Shaping a minibinder against RalGPS1

A leucine sits in a loop of our target, flanked by alanines, with a proline just before them and a serine just after. This greasy patch, in otherwise lysine- and arginine-rich surroundings, belongs to the Ras-specific guanine nucleotide-releasing factor RalGPS1-like protein from Boreoeutheria, possibly a single domain of it. Every structure and binding outcome here comes from a computer prediction, and none from an experiment.

Here is the target: MEGPLRRKTLLKEGRKPALASWSRYWVILSGSTLLYYGAKSLRGTDRKHYKSTPGKKVSIVGWMVQLPDDPEHPDIFQLNNPEKGNVYKFQTGSRFHAILWHKHLDDACKSNRPQ

And here is the starting binder, a helical protein of 65 residues: MSDEEEAREDLRKARMLAARYPSLRRLFRRRRRAIRRRDWDEAFEIFDEMVVLAERAEFGDDDDQ

The predicted pose of the binder on its target:
Amino acid sequence: MEGPLRRKTLLKEGRKPALASWSRYWVILSGSTLLYYGAKSLRGTDRKHYKSTPGKKVSIVGWMVQLPDDPEHPDIFQLNNPEKGNVYKFQTGSRFHAILWHKHLDDACKSNRPQ
Amino acid sequence: MSDEEEAREDLRKARMLAARYPSLRRLFRRRRRAIRRRDWDEAFEIFDEMVVLAERAEFGDDDDQ
């Protein structure tokens, strides 16, 4: 699964960062690994508007994903690494995409895959 | 929200980061020059880099997994 997302760090090592701000990424979920590609433009949502090499590659095995029941923010999901106390909020642009990402991420987080 | 409005929103945040982390002052000035040229893509790319570097300065290079 892949597509454009905005991400904000809510907590890192159990602490709020001095500034929480939305950043744009093209995100690929491959197995249980997230690949993040930084944006090159403000508004483009096609793959070409993102960098060709990943800035970050992260295993999410053992992480948790939540789909908040907040009608004011229907397009959000939250991804947590409970071991490190890292919490990230993602904005997908629609409730449909939030549900879709949550389903795929939930499967990937729960994967005990002998890859 | 227009490109100019988003750049104005980020200006307050970018100024805060440059004040808190003097090593980001060069990027802040470069971002300001990009805005004067109406190069919104460069301005947002610089701001994203400032956020990444600020988090690294605050929490170290400890990546998730």
């Amino acid at each position: 699964m892949e597509g454009p997302l905005r991400r904000k760090t809510l907590l890192k090592e159990g602490r709020k960062p001095a500034l929480a701000s939305w950043s744009r990424y093209w995100v690929i979920l491959s197995g249980s690994t997230l690949l993040y590609y930084g944006a090159k433009s403000l508004r483009g949502t096609d793959r070409k508007h993102y960098k060709s090499t990943p800035g970050k590659k992260v295993s999410i095995v053992g992480w948790m994903v939540q789909l908040p029941d907040d009608p004011e923010h229907p397009d959000i999901f939250q991804l947590n690494n409970p071991e490190k106390g890292n919490v990230y909020k993602f904005q997908t642009g629609s409730r449909f995409h939030a549900i879709l990402w949550h389903k795929h991420l939930d499967d990937a987080c729960k994967s005990n895959r002998p890859q | 929200m227009s490109d100019e409005e988003e750049a104005r929103e980020d200006l307050r945040k970018a100024r805060m980061l440059a004040a808190r982390y003097p090593s980001l002052r060069r990027l802040f000035r470069r971002r300001r020059r990009a805005i004067r040229r109406r190069d919104w893509d460069e301005a947002f790319e610089i701001f994203d880099e400032m956020v990444v570097l600020a988090e690294r300065a605050e929490f170290g290079d400890d990546d998730d997994q």

That leucine is the target's L19, and in the starting model K13, M16 and L17 of the binder's first helix gather around it. The binder's third helix runs along the site, with F44 against target L42, D48 against target S23, E55 hydrogen-bonded to target T9, and F59 lying on target K12, R15 and P17. Mutations are always in the binder, and each variant is made from, and compared with, the best design so far, which we call the incumbent.

We begin with D62→N/D63→P, which is predicted to impair binding severely. In this tail of the binder, D62 grazes target K12 and the backbone of D63 hydrogen-bonds to target K84. After the change, the model cannot place the binder with confidence. Lost negative charge beside a basic surface could be responsible, as could proline's constraint on the backbone, and the pair cannot tell us which.

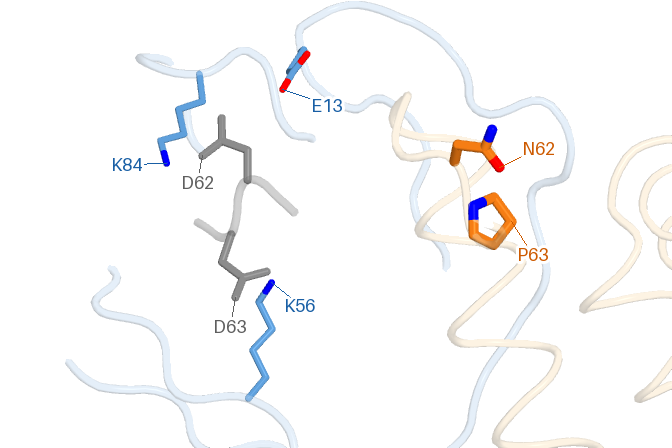
D62→N/D63→P is laid onto the earlier pose near target E13, K56 and K84, with old side chains gray, new ones orange and target residues blue. Each close-up shows one of several predicted models, with close polar atoms joined by dashes; the text goes by what most predictions agree on, which may be fewer bonds.

Next comes E6→P, and predicted binding stays about the same. In the first helix, E6 rests on target L42, whereas the proline has no lasting partner. Binder K13 and L17 leave target L19, while V51 moves onto it and D10 gains a hydrogen bond to target S21. These exchanges may cancel out. We keep the incumbent.

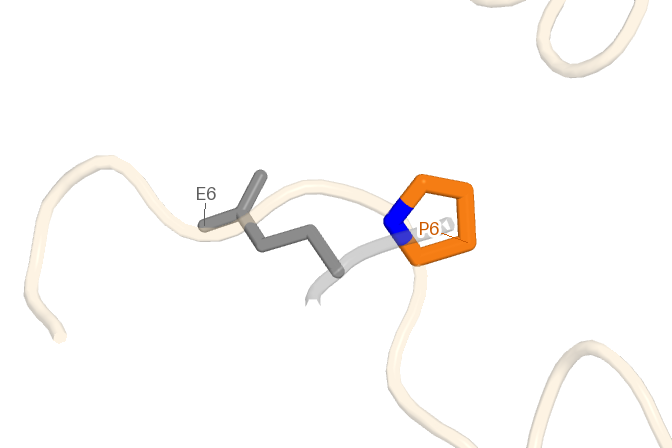
E6→P is shown with the old binder laid onto the new pose, and no target residue is close enough to draw.

With Y21→M, the prediction is essentially unchanged. Neither side chain at this loop position holds a contact with the target, which probably explains the indifference, although some contacts shift elsewhere. The tyrosine stays.

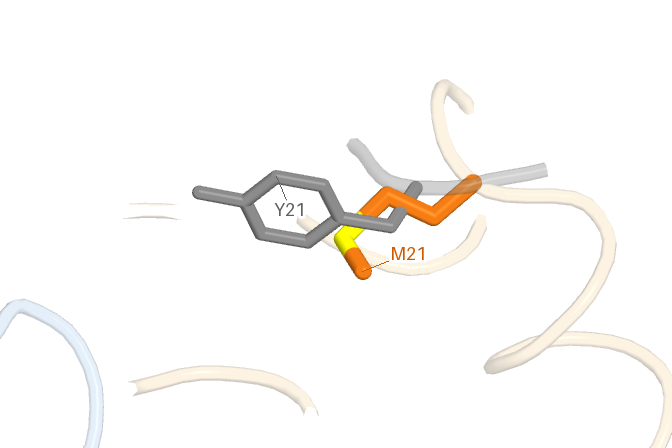
Y21→M appears with the old binder laid onto the new pose, without any target residue in drawing range.

The pair E55→A/D62→E is predicted to impair binding. Alanine cannot make E55's hydrogen bond to target T9, and glutamate lengthens the tail side chain that brushes target K12. No reliable binding arrangement emerges. The missing hydrogen bond is a plausible cause, but neither mutation is tested alone, and both are dropped.

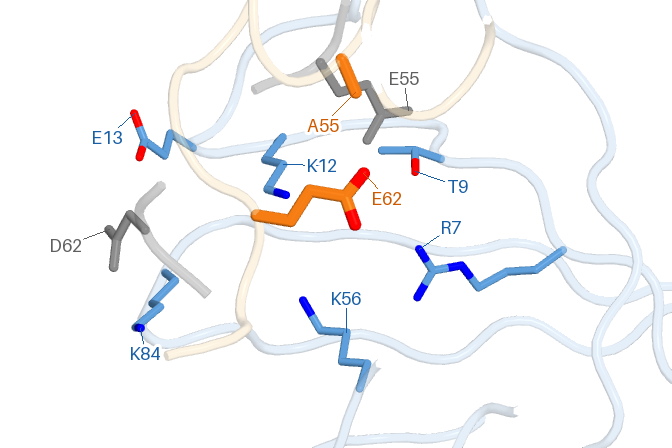
E55→A/D62→E is laid onto the earlier pose, beside target residues including T9, K12 and E13.

Now take F44→G, which is predicted to improve binding. The phenylalanine, in the third helix, leans on target L42, while glycine only skims L42 and R24. Meanwhile binder D48 gains a salt bridge to target R24, and the backbone of binder S2 hydrogen-bonds to target R43. Glycine is usually a poor helix residue, so the inference is that shedding the bulky ring lets its neighbours settle more favorably. This variant becomes the incumbent.

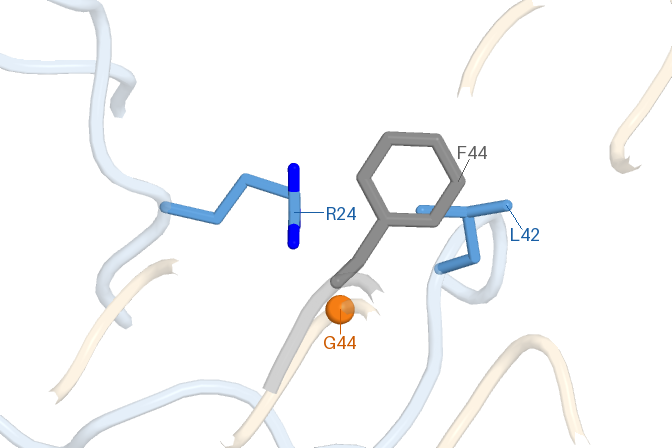
F44→G is shown beside target R24 and L42.

For G44→N/V51→I/E55→Q, the model predicts improved binding. All three lie in the third helix, and the binder shifts on the target. N44 restores contact with target L42 using a smaller side chain than the original ring. Where V51 hardly reaches the target, the larger isoleucine nestles against L19 and S21. Q55 gives up glutamate's salt bridge to target K12, but lies against T9 and P17 and hydrogen-bonds to the backbone of L19, helped by an amide that can donate as well as accept. The fit around the leucine loop looks closer, though no single mutation can claim the gain. All three are carried forward.

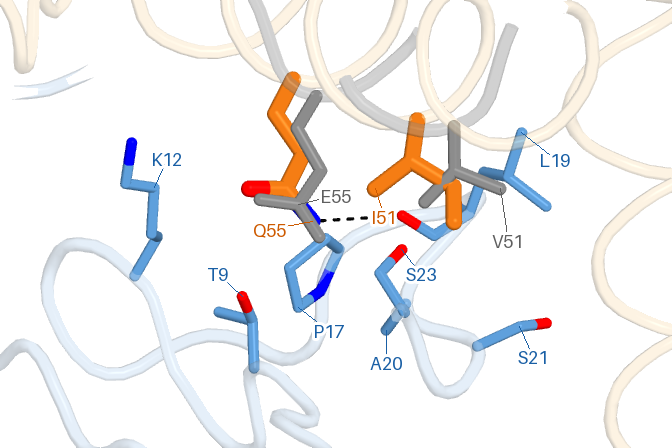
E55→Q and V51→I are shown with target residues including T9, K12, P17, L19 and S21.

Then we have D3→A/N44→G, and binding is predicted to be impaired. D3 has no stable contact in this incumbent, and alanine just brushes target L42 and R43. Glycine gives up N44's contact with L42, and binder A14 and F47 slip off target L19 and S21. Together with the earlier glycine result, this might mean position 44 prefers a modest side chain to either a ring or none, but the change at position 3 clouds that reading. N44 and D3 remain.

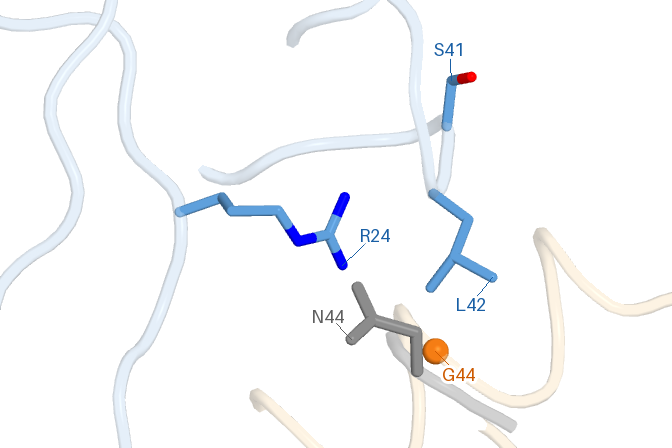
N44→G is shown near target R24, S41 and L42.

D64→E leaves predicted binding about where it is. In the tail, aspartate only just reaches target K56. The longer glutamate forms salt bridges with target R7 and K56 and settles against V58 and Y88, while binder D63 picks up target W63, N81 and N86. These attractive contacts do not explain the flat result, and the incumbent stands.

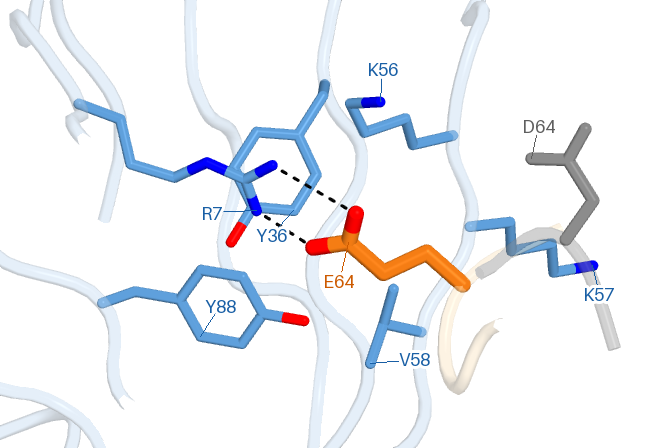
D64→E is shown with the old binder laid onto the new pose, among target residues including R7, K56, V58 and Y88.

We turn to F59→L, where the model predicts a large impairment of binding. Late in the third helix, the phenylalanine spreads across target K12, R15 and P17. With leucine, the model finds no placement it trusts. A flat aromatic ring suits a proline and the long stems of lysine and arginine, and may also attract their positive charges. Leucine is hydrophobic too, so the ring's size or shape seems to be what counts. F59 is retained.

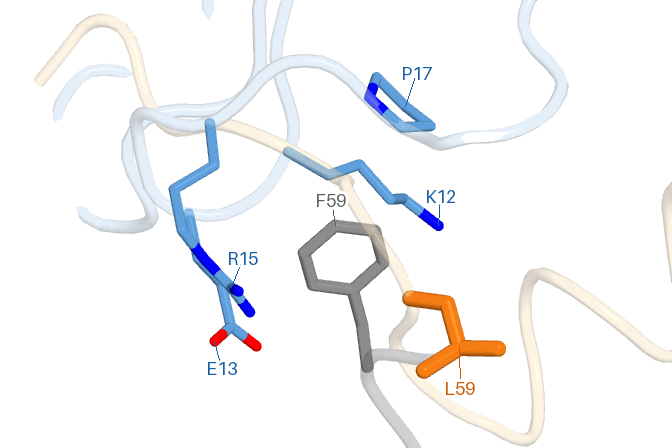
F59→L is laid onto the earlier pose against target K12, E13, R15 and P17.

The mutation D48→N is predicted to impair binding. In the middle of the third helix, both aspartate and asparagine hydrogen-bond to target S23, so the contacts alone do not account for the loss. The shapes are nearly identical, which points to charge: target R24 is next door and pairs with D48 in an earlier model. We keep the aspartate.

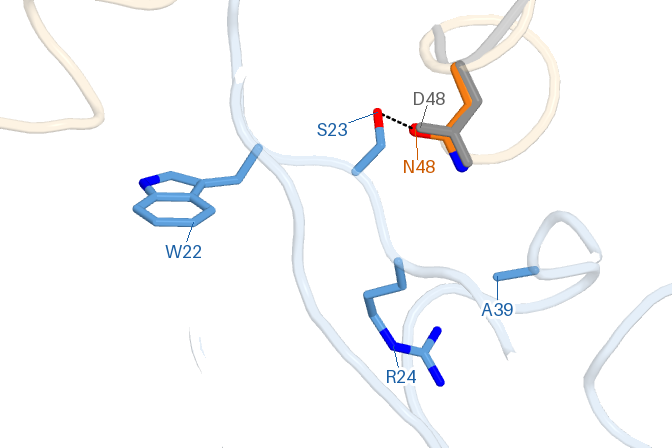
D48→N is shown with target W22, S23, R24 and A39.

M1→P/D64→E changes both ends of the binder and is predicted to improve binding. Neither methionine nor proline holds on to the target, while E64 again bridges to target R7 and K56 and rests on V58 and Y88. The first helix also gains contacts: D3 pairs with target R6, and D10 and K13 hydrogen-bond to the backbones of target S21 and A18. Since D64→E alone is neutral, the proline appears to contribute, perhaps by altering how that helix sits, but it may need the glutamate to do so. Both mutations enter the incumbent.

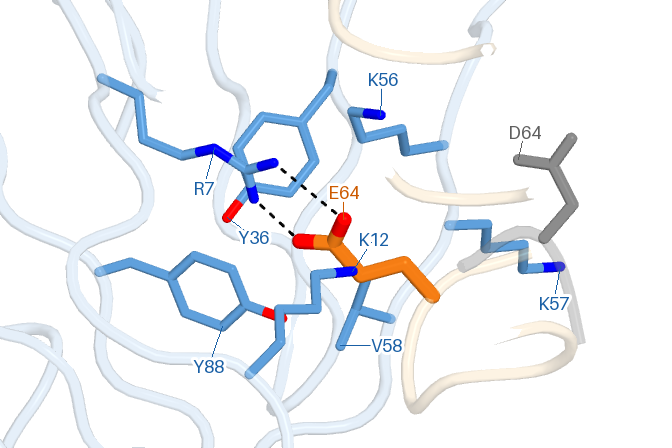
D64→E is shown with the old binder laid onto the new pose, near target residues including R7, K12, K56, V58 and Y88.

From there, D3→A/D48→N impairs predicted binding. D3 now has a salt bridge to target R6 and a hydrogen bond to W22, and alanine loses both. Binder D10 also lets go of the leucine loop. N48 keeps its hydrogen bond to target S23 but fits less snugly there. Because D48→N is unfavorable by itself earlier, we cannot assign a separate cost to the alanine. Neither is kept.

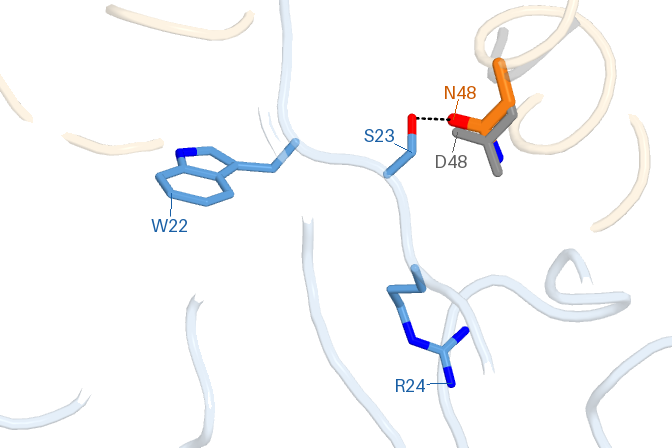
D48→N is shown beside target W22, S23 and R24.

The combination E9→S/D48→N is predicted to impair binding. Position 9, in the first helix, stays clear of the target with either side chain. N48 again retains the hydrogen bond to target S23 without the close packing, and binder K13 loses its bond to the backbone of target A18. Suspicion falls on position 48, and the incumbent is unchanged.

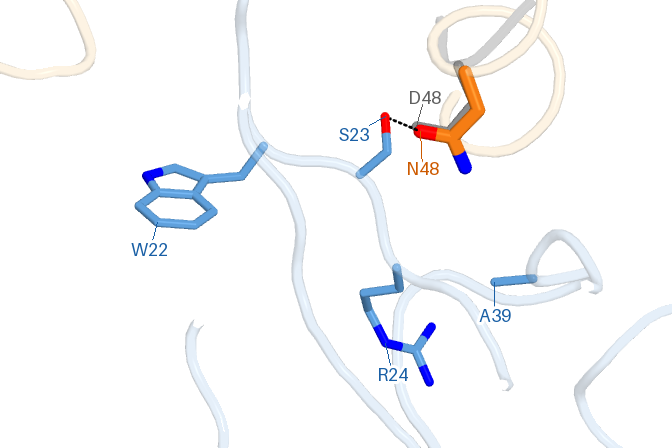
D48→N appears with target W22, S23, R24 and A39.

Now D48→N is made alone on this incumbent, and the prediction is impaired binding. The hydrogen bond to target S23 survives, but the packing there loosens, binder K13 and E58 lose contacts with target A18, and E64 loses its salt bridge to target K56. This mutation could therefore account for both preceding losses. A preserved hydrogen bond apparently does not replace the negative charge, and D48 stays.

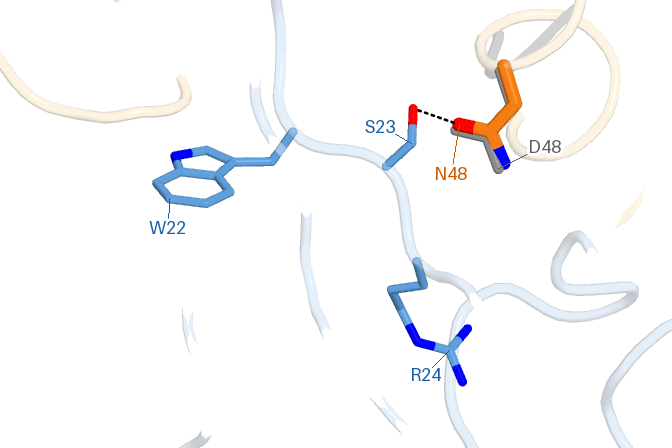
D48→N is drawn next to target W22, S23 and R24.

With L17→Y/Q55→E, predicted binding holds roughly level. In the first helix, L17 is at the fringe of target A18 and L19, whereas tyrosine covers L19 and hydrogen-bonds to S21. E55 keeps a hydrogen bond to target T9 and regains the salt bridge to K12, but gives up P17 and the backbone of L19. Binder D3 also swaps target R6 and W22 for L42 and R43. The gains and losses may balance, and the variant is not adopted.

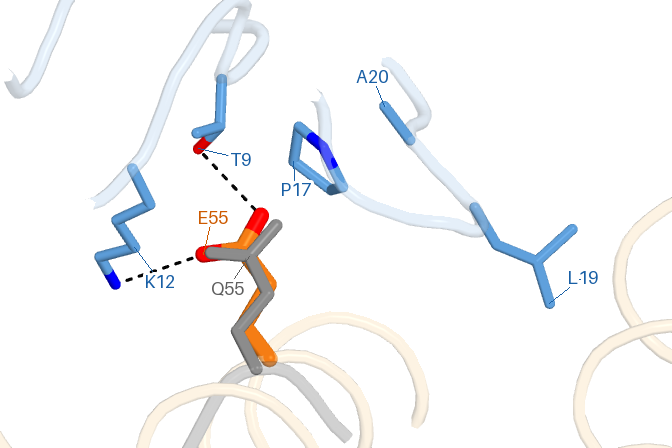
Q55→E is shown among target T9, K12, P17, L19 and A20.

Consider D10→E, which is predicted to impair binding. From the first helix, aspartate touches target L19 and hydrogen-bonds to the backbones of A20 and S21 and to the S21 side chain. Glutamate keeps L19 and A20 but loses S21, and binder D3 comes away from target R6 and W22. The charge is the same, so the extra length probably spoils the fit to the loop. The aspartate is kept.

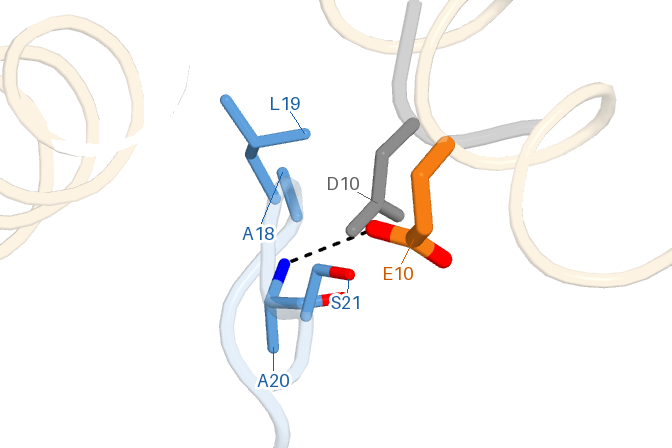
D10→E is shown against target A18, L19, A20 and S21.

The best design overall is the incumbent established by M1→P/D64→E. Relative to the start it carries M1→P/F44→N/V51→I/E55→Q/D64→E, its interface is modelled with confidence, and it is predicted to bind far better.

Its sequence is: PSDEEEAREDLRKARMLAARYPSLRRLFRRRRRAIRRRDWDEANEIFDEMIVLAQRAEFGDDDEQ

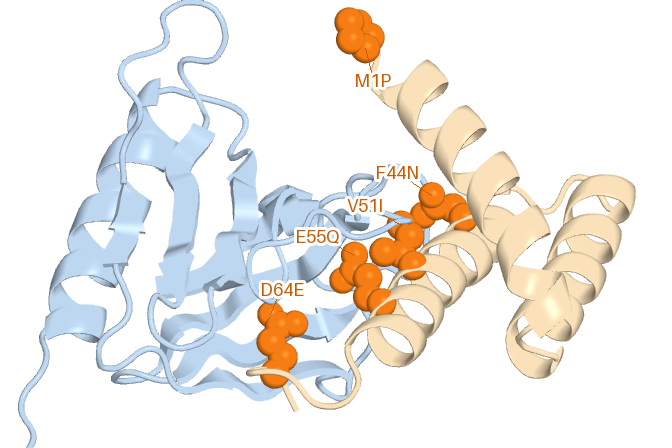
The whole final complex shows the target in pale blue and the binder in pale orange, with side chains that differ from the start as orange spheres.

So what does this target want from a binder? The predictions favor enclosing target L19 with nonpolar side chains, here binder A14, I51 and A54, and meeting the loop's backbone with polar ones. The clearest preferences are an aromatic ring at binder 59 over target K12, R15 and P17, a negative charge at 48 beside target S23 and R24, and a short aspartate at 10 for target A20 and S21. Less firmly, they favor a modest side chain at 44 against target L42, and glutamine or glutamate at 55 to reach target T9.

Around the edges, the favored design offers acids to the target's basic residues, with binder D3 facing R6 and the tail's D62 and E64 facing K12, R7 and K56, although E64 brings a predicted gain only in the company of P1. The predictions argue against leucine at 59, asparagine at 48, glutamate at 10 and a bulky ring at 44. They also discourage replacing the tail's D62 and D63 with asparagine and proline, or combining alanine at 55 with glutamate at 62.